The binder in this run covers a mostly helical face of an acyl carrier protein from Streptomyces. Leucine, valine and alanine side chains form a greasy patch there, with acidic residues scattered along the helices and neighboring loops.

The target's sequence: MTSTMANSQQTTADKDELRAIVARVLELGTEEVTDDAGFRDDLGVDSLALLEIATQIEAAFGVSLTDDDISAADTLDEIQQLLDKARRSDS

The starting binder, a nanobody: DVQLVESGGGVVQPGGSLRLSCVASGYTVSSGATGWYRQAPGKEREKVAHILSNGRTGYADSAKGRFTISRDESKNTVYLQMNSLRPEDTAAYYCRAYVFRLGRAYWGQGTLVTVSS

Folding the sequences together gives this model.
Amino acid sequence: MTSTMANSQQTTADKDELRAIVARVLELGTEEVTDDAGFRDDLGVDSLALLEIATQIEAAFGVSLTDDDISAADTLDEIQQLLDKARRSDS
Amino acid sequence: DVQLVESGGGVVQPGGSLRLSCVASGYTVSSGATGWYRQAPGKEREKVAHILSNGRTGYADSAKGRFTISRDESKNTVYLQMNSLRPEDTAAYYCRAYVFRLGRAYWGQGTLVTVSS
């Protein structure tokens, strides 16, 4: 039971769930939340919305995220990196 | 029909206190994030405090230790308790809510706070 052999499929499943959370909080279609779309520049995300997305991610994945980390993240890929880091530290 | 109505602003001397209220309708305050913002004349609007749906709070450096955000779900209201007020706190204060089921943010009309001797 090692995480390395399922790494790319687990990352894809995680990213799909993250995309769904982000799309739901922002009331966007999942197609609009691309991996590298800028939350601020491309999607016009409010800072309160971004912090709220963090709470939904914490609940969905059982992790803890800091406000500073979330405020610095600007894309779905960056959120995925935060999730990956949090799971290594918390699990 | 989301509405946010602020109240509690006024004129106060330096060192004084005020409690602002933001009464929400059209959604439940615990189902979104709420922030208090302020705008002084000639300056950009800035967030001073927020409370998230799970109750987690955060503050701007200028507000830490002096302002406290809280909410009362039975009154569907978010509060900003402002203590140790200074002349630089003079501004129009606005409540802003992000309502995630509606996918957008809403502003109140604002309440004016003047701190002067």

Residues are numbered sequentially along each chain, not by an antibody scheme. All structures and outcomes here are computed rather than measured, so real binding may differ.

## Round 1: Positions 32, 33 and 96

The first swaps are Gly32→Asn/Ala33→Tyr/Arg96→Tyr. In CDR1, Gly32 grazes the target's Glu52 and Ala33 rests on its Leu48. Arg96, in CDR3, also meets Leu48 and forms a salt bridge with the target's Asp46.

Predicted affinity falls sharply, and the variant has no reliable docked structure. Crowding near Leu48 and the loss of arginine's charge are both plausible causes. The starting design stays.

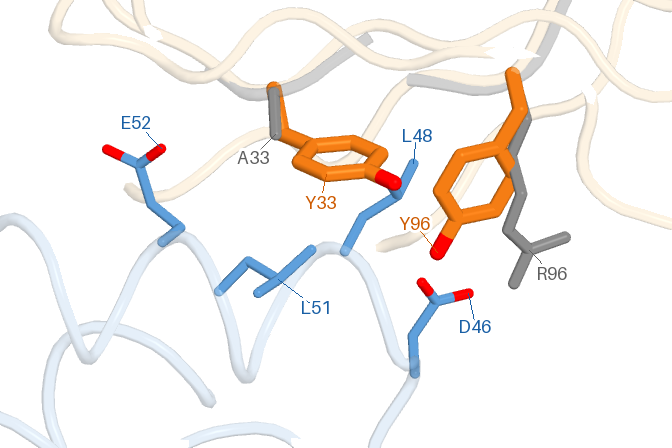
Ala33→Tyr/Arg96→Tyr laid onto the earlier pose, with old side chains in gray, new ones in orange and the target's Asp46, Leu48, Leu51 and Glu52 in blue. Only one of the repeated predictions is pictured each time, with dashes for its possible hydrogen bonds; the description keeps to bonds found in a majority of the models.

## Round 2: Positions 52 and 56

Leu52→Asn/Arg56→Asn changes CDR2. Leu52 lies against the target's Leu51 and Thr55, while Arg56 forms salt bridges with its Glu58 and Asp67.

The pair is predicted to impair binding and is dropped. The complex is too uncertain to read contacts from, but short, neutral asparagine is probably a poor substitute for either a greasy side chain or a long, positive one.

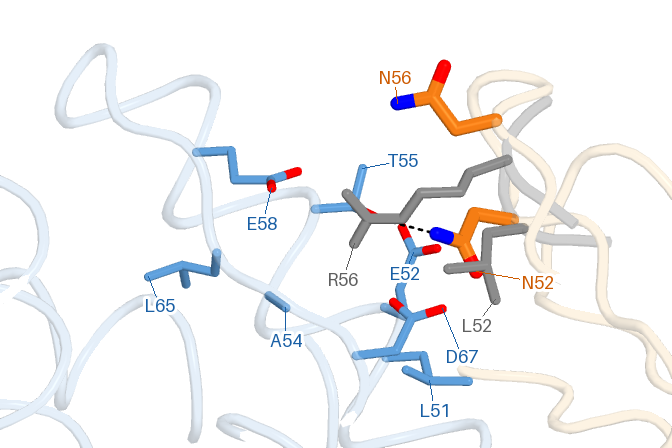
Leu52→Asn/Arg56→Asn near the target's Leu51, Thr55, Glu58 and Asp67.

## Round 3: Positions 33 and 101

Next comes Ala33→Asn/Arg101→Asp. Ala33 sits on the target's Leu48, and Arg101 in CDR3 only brushes its Glu27.

The variant is predicted to bind much more weakly, with no dependable placement on the target. A polar group beside leucine could be costly, as could turning a positive charge negative near an acidic surface. Neither swap is kept.

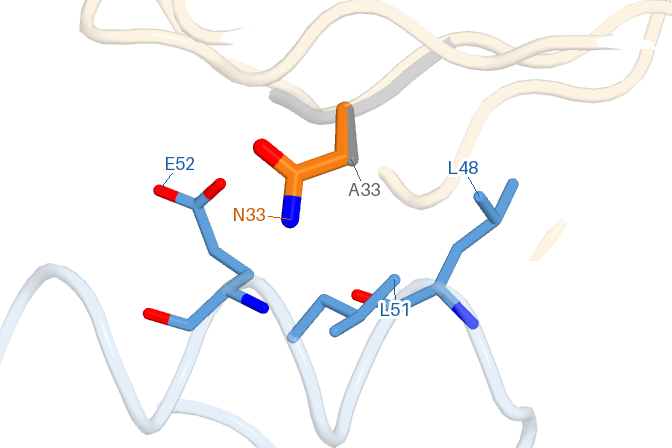
Ala33→Asn laid onto the earlier pose, beside the target's Leu48, Leu51 and Glu52.

## Round 4: Position 100

Phe100→Leu is a lone swap in CDR3, where the phenylalanine leans on the target's Val25.

Predicted affinity rises sharply, making this the best design so far. Leu100 lies against the target's Glu52, and the binder's Tyr98 trades its packing against Val25 for contact with Asp46. A smaller, branched side chain may let the loop settle more comfortably, though the contacts alone do not explain so large a gain.

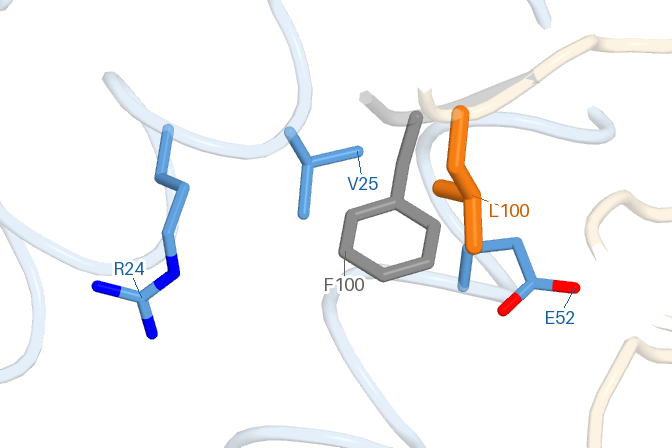
Phe100→Leu with the target's Arg24, Val25 and Glu52.

## Round 5: Positions 34, 52 and 103

Thr34→Glu/Leu52→Arg/Gly103→His alters every CDR. Thr34 hardly reaches the target's Leu48, Leu52 covers its Leu51 and Thr55, and Gly103 skims the stretch from Val25 to Glu27.

Together they are predicted to improve binding, and all are carried forward. Arg52 forms salt bridges with the target's Glu58 and Asp67 and a hydrogen bond to the Leu65 backbone. His103 hydrogen-bonds to the backbone of the target's Arg24 and Val25 and rests against Glu27. Glu34 stays peripheral, while the binder's Tyr98 shifts back from Asp46 to Val25. The new polar contacts likely help, but the credit belongs to the set.

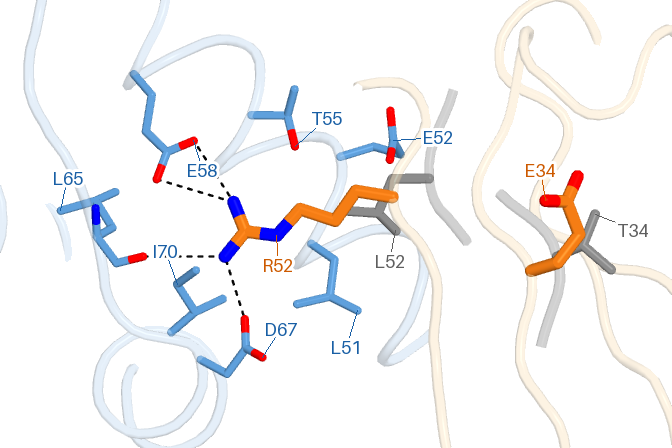
Leu52→Arg/Thr34→Glu with the target's Leu51, Thr55, Glu58, Leu65 and Asp67.

## Round 6: Positions 98 and 105

Tyr98→Phe/Ala105→Ser removes one hydroxyl from CDR3 and adds another. Tyr98 contacts the target's Val25, Leu48 and Ala49 and hydrogen-bonds to the Val25 backbone. Ala105 is just within reach of the target's Asp46.

Predicted affinity is higher, so this becomes the best design so far. Phe98 keeps the greasy contacts and adds Glu52, while Ser105 hydrogen-bonds to Asp46. The binder's Arg52 now meets Leu51 and hydrogen-bonds to Thr55 instead of Leu65, and its Ser53 loses a backbone hydrogen bond to Glu52. A plain ring on the nonpolar patch and a hydroxyl beside the acid seem well matched, though their effects cannot be separated.

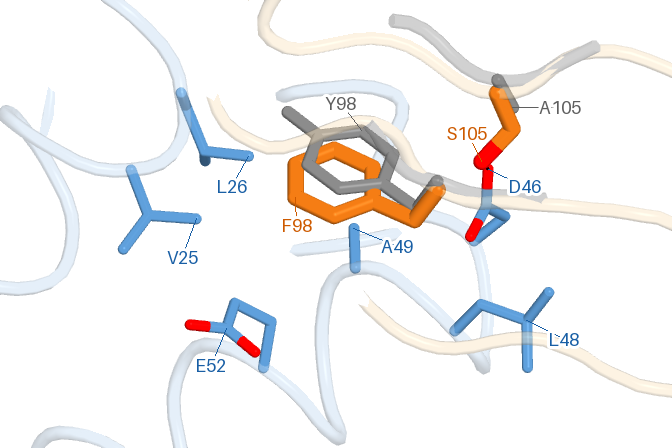
Tyr98→Phe/Ala105→Ser with the target's Val25, Asp46, Leu48, Ala49 and Glu52.

## Round 7: Positions 56, 58 and 100

The swaps are Arg56→Trp/Gly58→Lys/Leu100→Phe. On the binder, Arg56 pairs with the target's Glu58, Gly58 lies at the fringe of its Asp67, and Leu100 now touches both its Val25 and Glu52.

Predicted affinity drops steeply, leaving no trustworthy complex to inspect, and the set is discarded. Undoing round 4 is a likely contributor, and tryptophan cannot make arginine's salt bridge.

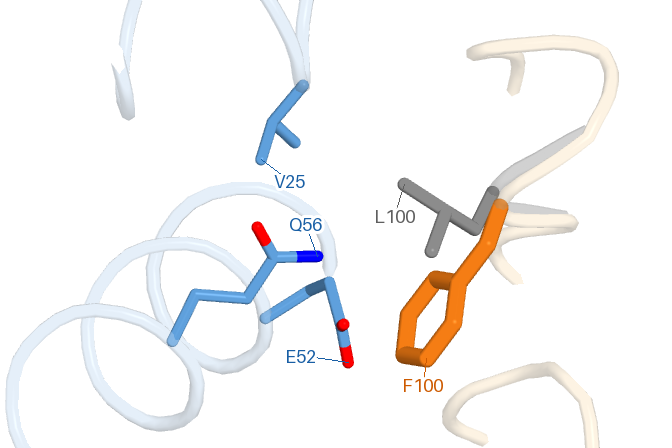
Leu100→Phe laid onto the earlier pose, near the target's Val25, Glu52 and Gln56.

## Round 8: Position 33

Ala33→Tyr returns, this time alone. The alanine's methyl group sits against the target's Leu48.

The swap is predicted to impair binding severely and is not kept. Yet Tyr33 touches the target's Leu48, Leu51 and Glu52, and hydrogen-bonds to Glu52, Thr55 and the Leu51 backbone. Meanwhile, the binder's Arg52 loses Leu51 and its His103 loses a contact with Leu26. The ring may wedge the surfaces apart, so extra contacts at one position need not mean a better overall fit.

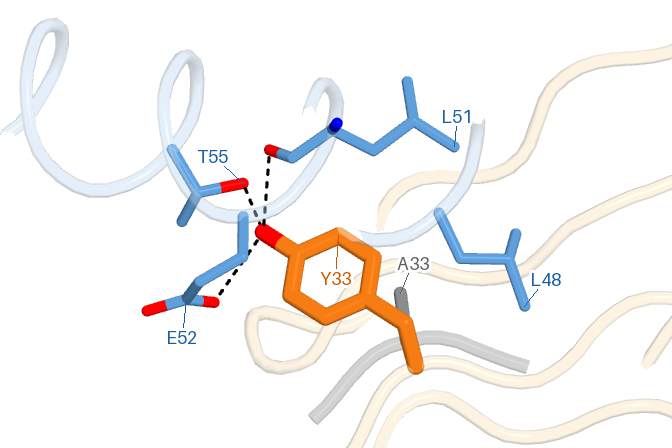
Ala33→Tyr among the target's Leu48, Leu51, Glu52 and Thr55.

## Round 9: Positions 50 and 52

His50→Tyr/Arg52→Thr changes CDR2. His50 touches the target's Leu51 and hydrogen-bonds to its Asp67. Arg52 runs along Leu51 and Thr55 and pairs with Glu58 and Asp67.

Predicted affinity is much lower, and the best design so far stands. Tyr50 reproduces the histidine's contacts, and Thr52 still reaches Leu51 and Thr55, but the salt bridges from position 52 disappear. That loss is a likely cause, even though the binder's Arg56 picks up Asp67.

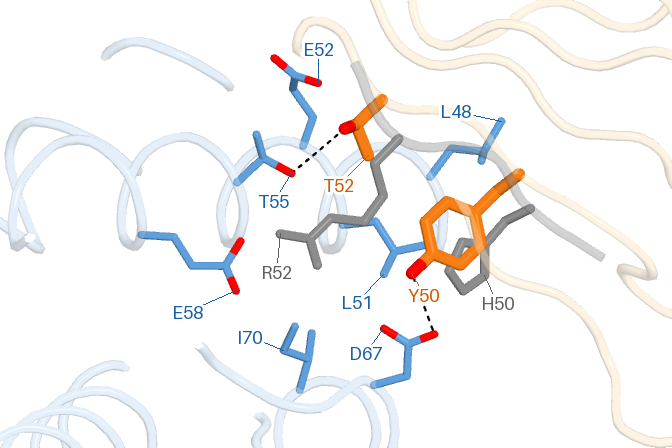
Arg52→Thr/His50→Tyr with the target's Leu51, Thr55, Glu58 and Asp67.

## Round 10: Positions 35, 54 and 98

In Gly35→Thr/Asn54→Gly/Phe98→Trp, Gly35 starts out scarcely meeting the target's Leu48. Asn54 rests on its Thr55, and Phe98 spans its Val25, Leu48, Ala49 and Glu52.

This design is predicted to bind far more weakly and is set aside. With its position on the target uncertain, the cause is a guess: threonine and tryptophan may overfill the space around Leu48, while glycine leaves no side chain to meet Thr55.

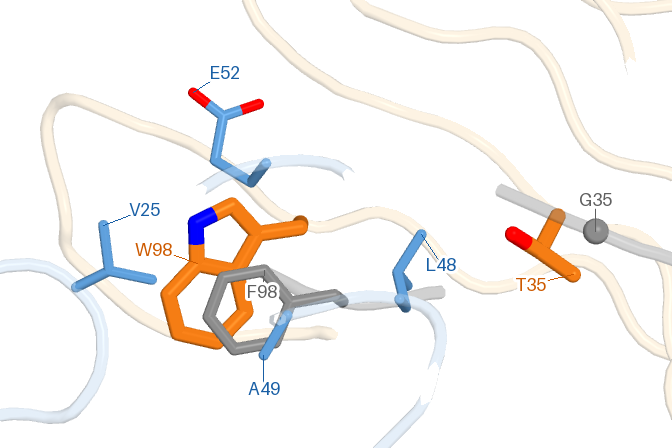
Phe98→Trp/Gly35→Thr near the target's Val25, Leu48, Ala49 and Glu52.

## Round 11: Positions 53 and 56

Ser53→Leu/Arg56→Ile puts hydrophobic side chains into CDR2. Ser53 hydrogen-bonds to the target's Glu52, and Arg56 forms a salt bridge with its Glu58.

Predicted affinity falls a long way, and no convincing complex emerges. Neither replacement can hydrogen-bond through its side chain, so the glutamates probably lose their partners. The swaps go no further.

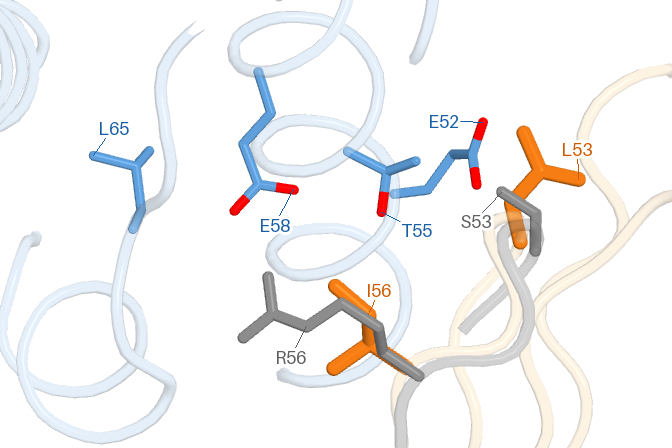
Ser53→Leu/Arg56→Ile laid onto the earlier pose, by the target's Glu52, Thr55 and Glu58.

## Round 12: Position 33

Ala33→Glu places an acid where alanine meets the target's Leu48.

It is predicted to impair binding, and alanine stays. Glu33 reaches the target's Leu48 and Leu51 and hydrogen-bonds to Thr55, but it also brings its negative charge close to Glu52. As with tyrosine, the binder's His103 loses Leu26. Repulsion may contribute, but neutral tyrosine fares worse, which points to limited room as the shared problem.

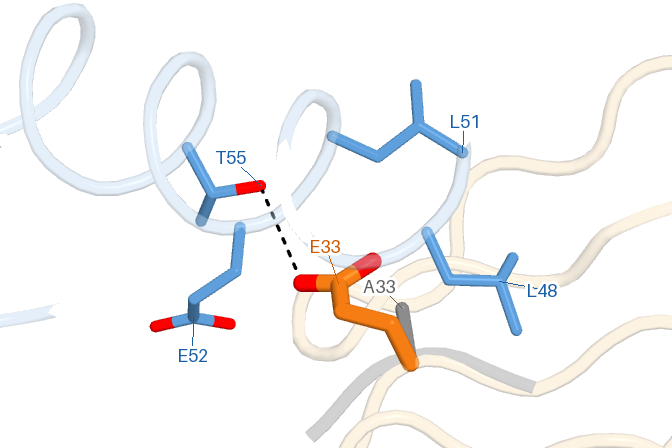
Ala33→Glu among the target's Leu48, Leu51, Glu52 and Thr55.

## Round 13: Positions 34, 52 and 103

Glu34→Thr/Arg52→Leu/His103→Arg revisits the positions of round 5. Glu34 has only a glancing contact with the target's Leu48, and Arg52 pairs with its Glu58 and Asp67. His103 holds the backbone of the target's Arg24 and Val25 and touches Leu26 and Glu27.

Predicted affinity is far lower, so the set is dropped. Thr34 remains marginal, Leu52 keeps Leu51 and Thr55 without any salt bridge, and Arg103 finds no lasting partner. The binder's Tyr37 also loses a hydrogen bond to the target's Ser47. Giving up anchors at both ends of the interface probably accounts for the decline.

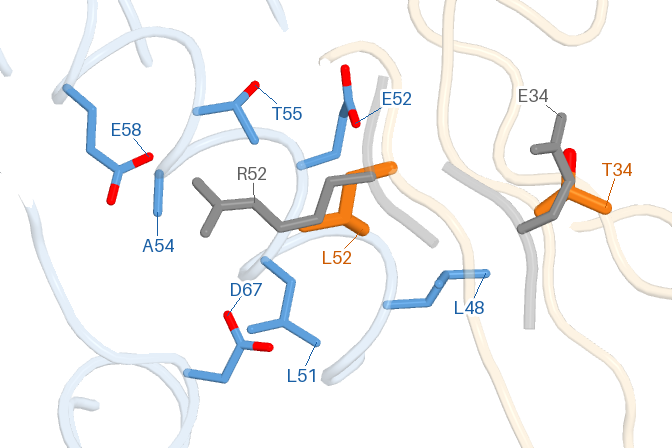
Arg52→Leu/Glu34→Thr with the target's Leu48, Leu51, Thr55, Glu58 and Asp67.

## Round 14: Position 98

Phe98→Leu replaces the ring that lies across the target's Val25, Leu48, Ala49 and Glu52.

The variant is predicted to bind much more weakly, and phenylalanine is retained. Leu98 holds on to Glu52 alone. Elsewhere on the binder, Leu100 loses Val25, His103 loses Leu26 and Arg52 loses Leu51. Leucine seems too small to cover this patch, although the same swap is strongly favored at position 100.

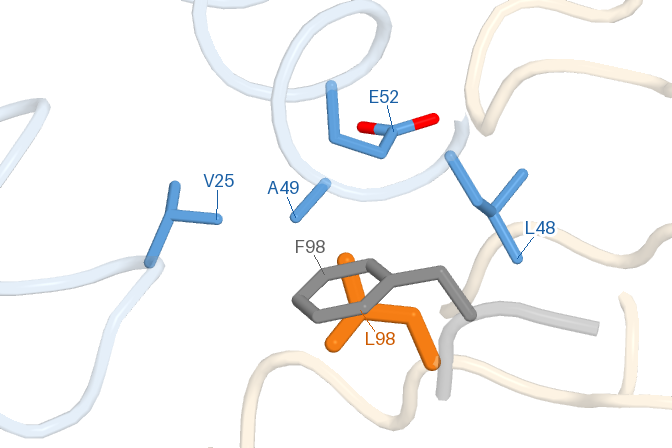
Phe98→Leu with the target's Val25, Leu48, Ala49 and Glu52.

## Round 15: Positions 56, 58 and 100

The swaps are Arg56→Lys/Gly58→Asp/Leu100→Tyr. The binder's Arg56 pairs with the target's Glu58, its Gly58 grazes Asp67, and its Leu100 touches Val25 and Glu52.

They are predicted to impair binding greatly, and none is kept. Lys56 preserves the salt bridge, but Asp58 sits close to the target's Asp67 and Asp68, and the binder's His50 loses its hydrogen bond to Asp67. Tyr100 keeps Val25 but not Glu52. Charge repulsion and the return of a ring at position 100 are both reasonable suspects.

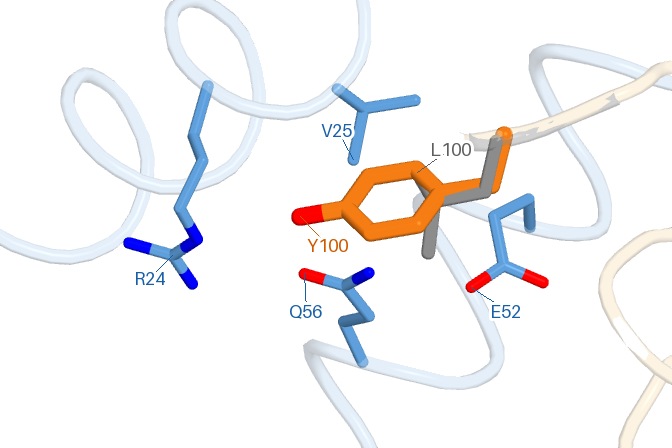
Leu100→Tyr near the target's Arg24, Val25, Glu52 and Gln56.

## Round 16: Positions 33 and 52

Ala33→Phe/Arg52→Gln changes the alanine on the target's Leu48 and the arginine paired with its Glu58 and Asp67.

Predicted affinity drops heavily, the binder cannot be placed with any certainty, and the pair is discarded. The result is consistent with earlier rounds, since it adds bulk at position 33 and removes the charge at 52.

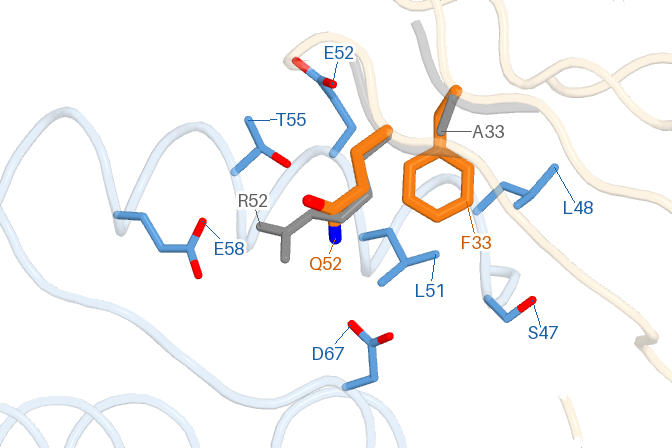
Arg52→Gln/Ala33→Phe laid onto the earlier pose, near the target's Leu48, Leu51, Glu58 and Asp67.

## What the target wants

The best design overall comes from round 6 and carries Thr34→Glu/Leu52→Arg/Tyr98→Phe/Phe100→Leu/Gly103→His/Ala105→Ser. Its interface is modelled with confidence, and it is predicted to bind far more tightly than the starting nanobody.

Its sequence: DVQLVESGGGVVQPGGSLRLSCVASGYTVSSGAEGWYRQAPGKEREKVAHIRSNGRTGYADSAKGRFTISRDESKNTVYLQMNSLRPEDTAAYYCRAFVLRLHRSYWGQGTLVTVSS

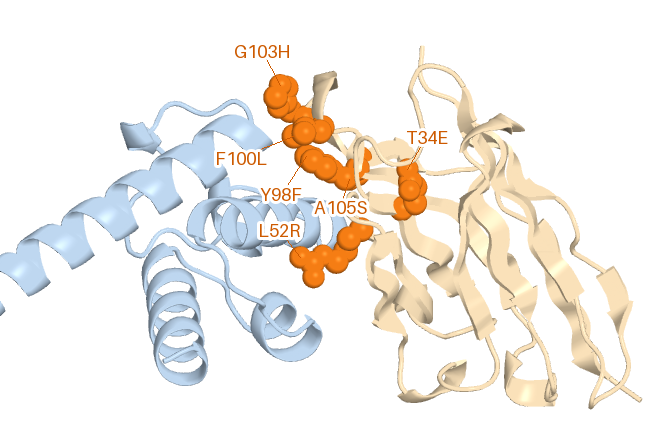
The final complex, with the target in pale blue, the binder in pale orange and the side chains that differ from the start as orange spheres.

Over the target's Val25, Leu48 and Ala49, the predictions favor nonpolar side chains of the right size: a phenylalanine ring at binder position 98, leucine at 100 and a small alanine at 33. These preferences have the clearest support, because each position was changed on its own.

Around that patch, the predictions favor positive charges and hydrogen-bond donors, though the evidence comes from combined swaps and modelled contacts. The binder's Arg52 and Arg56 serve the target's Glu58, with Arg52 and His50 also holding Asp67. Arg96 and Ser105 meet the target's Asp46, Ser53 meets its Glu52, and His103 grips its backbone at Arg24 and Val25.

The changes to avoid, by these predictions, are enlarging position 33, shrinking the ring at 98 and putting a ring back at 100. Stripping positive charge from the interface or setting an acid beside the target's own acids also tends to go with weaker predicted binding.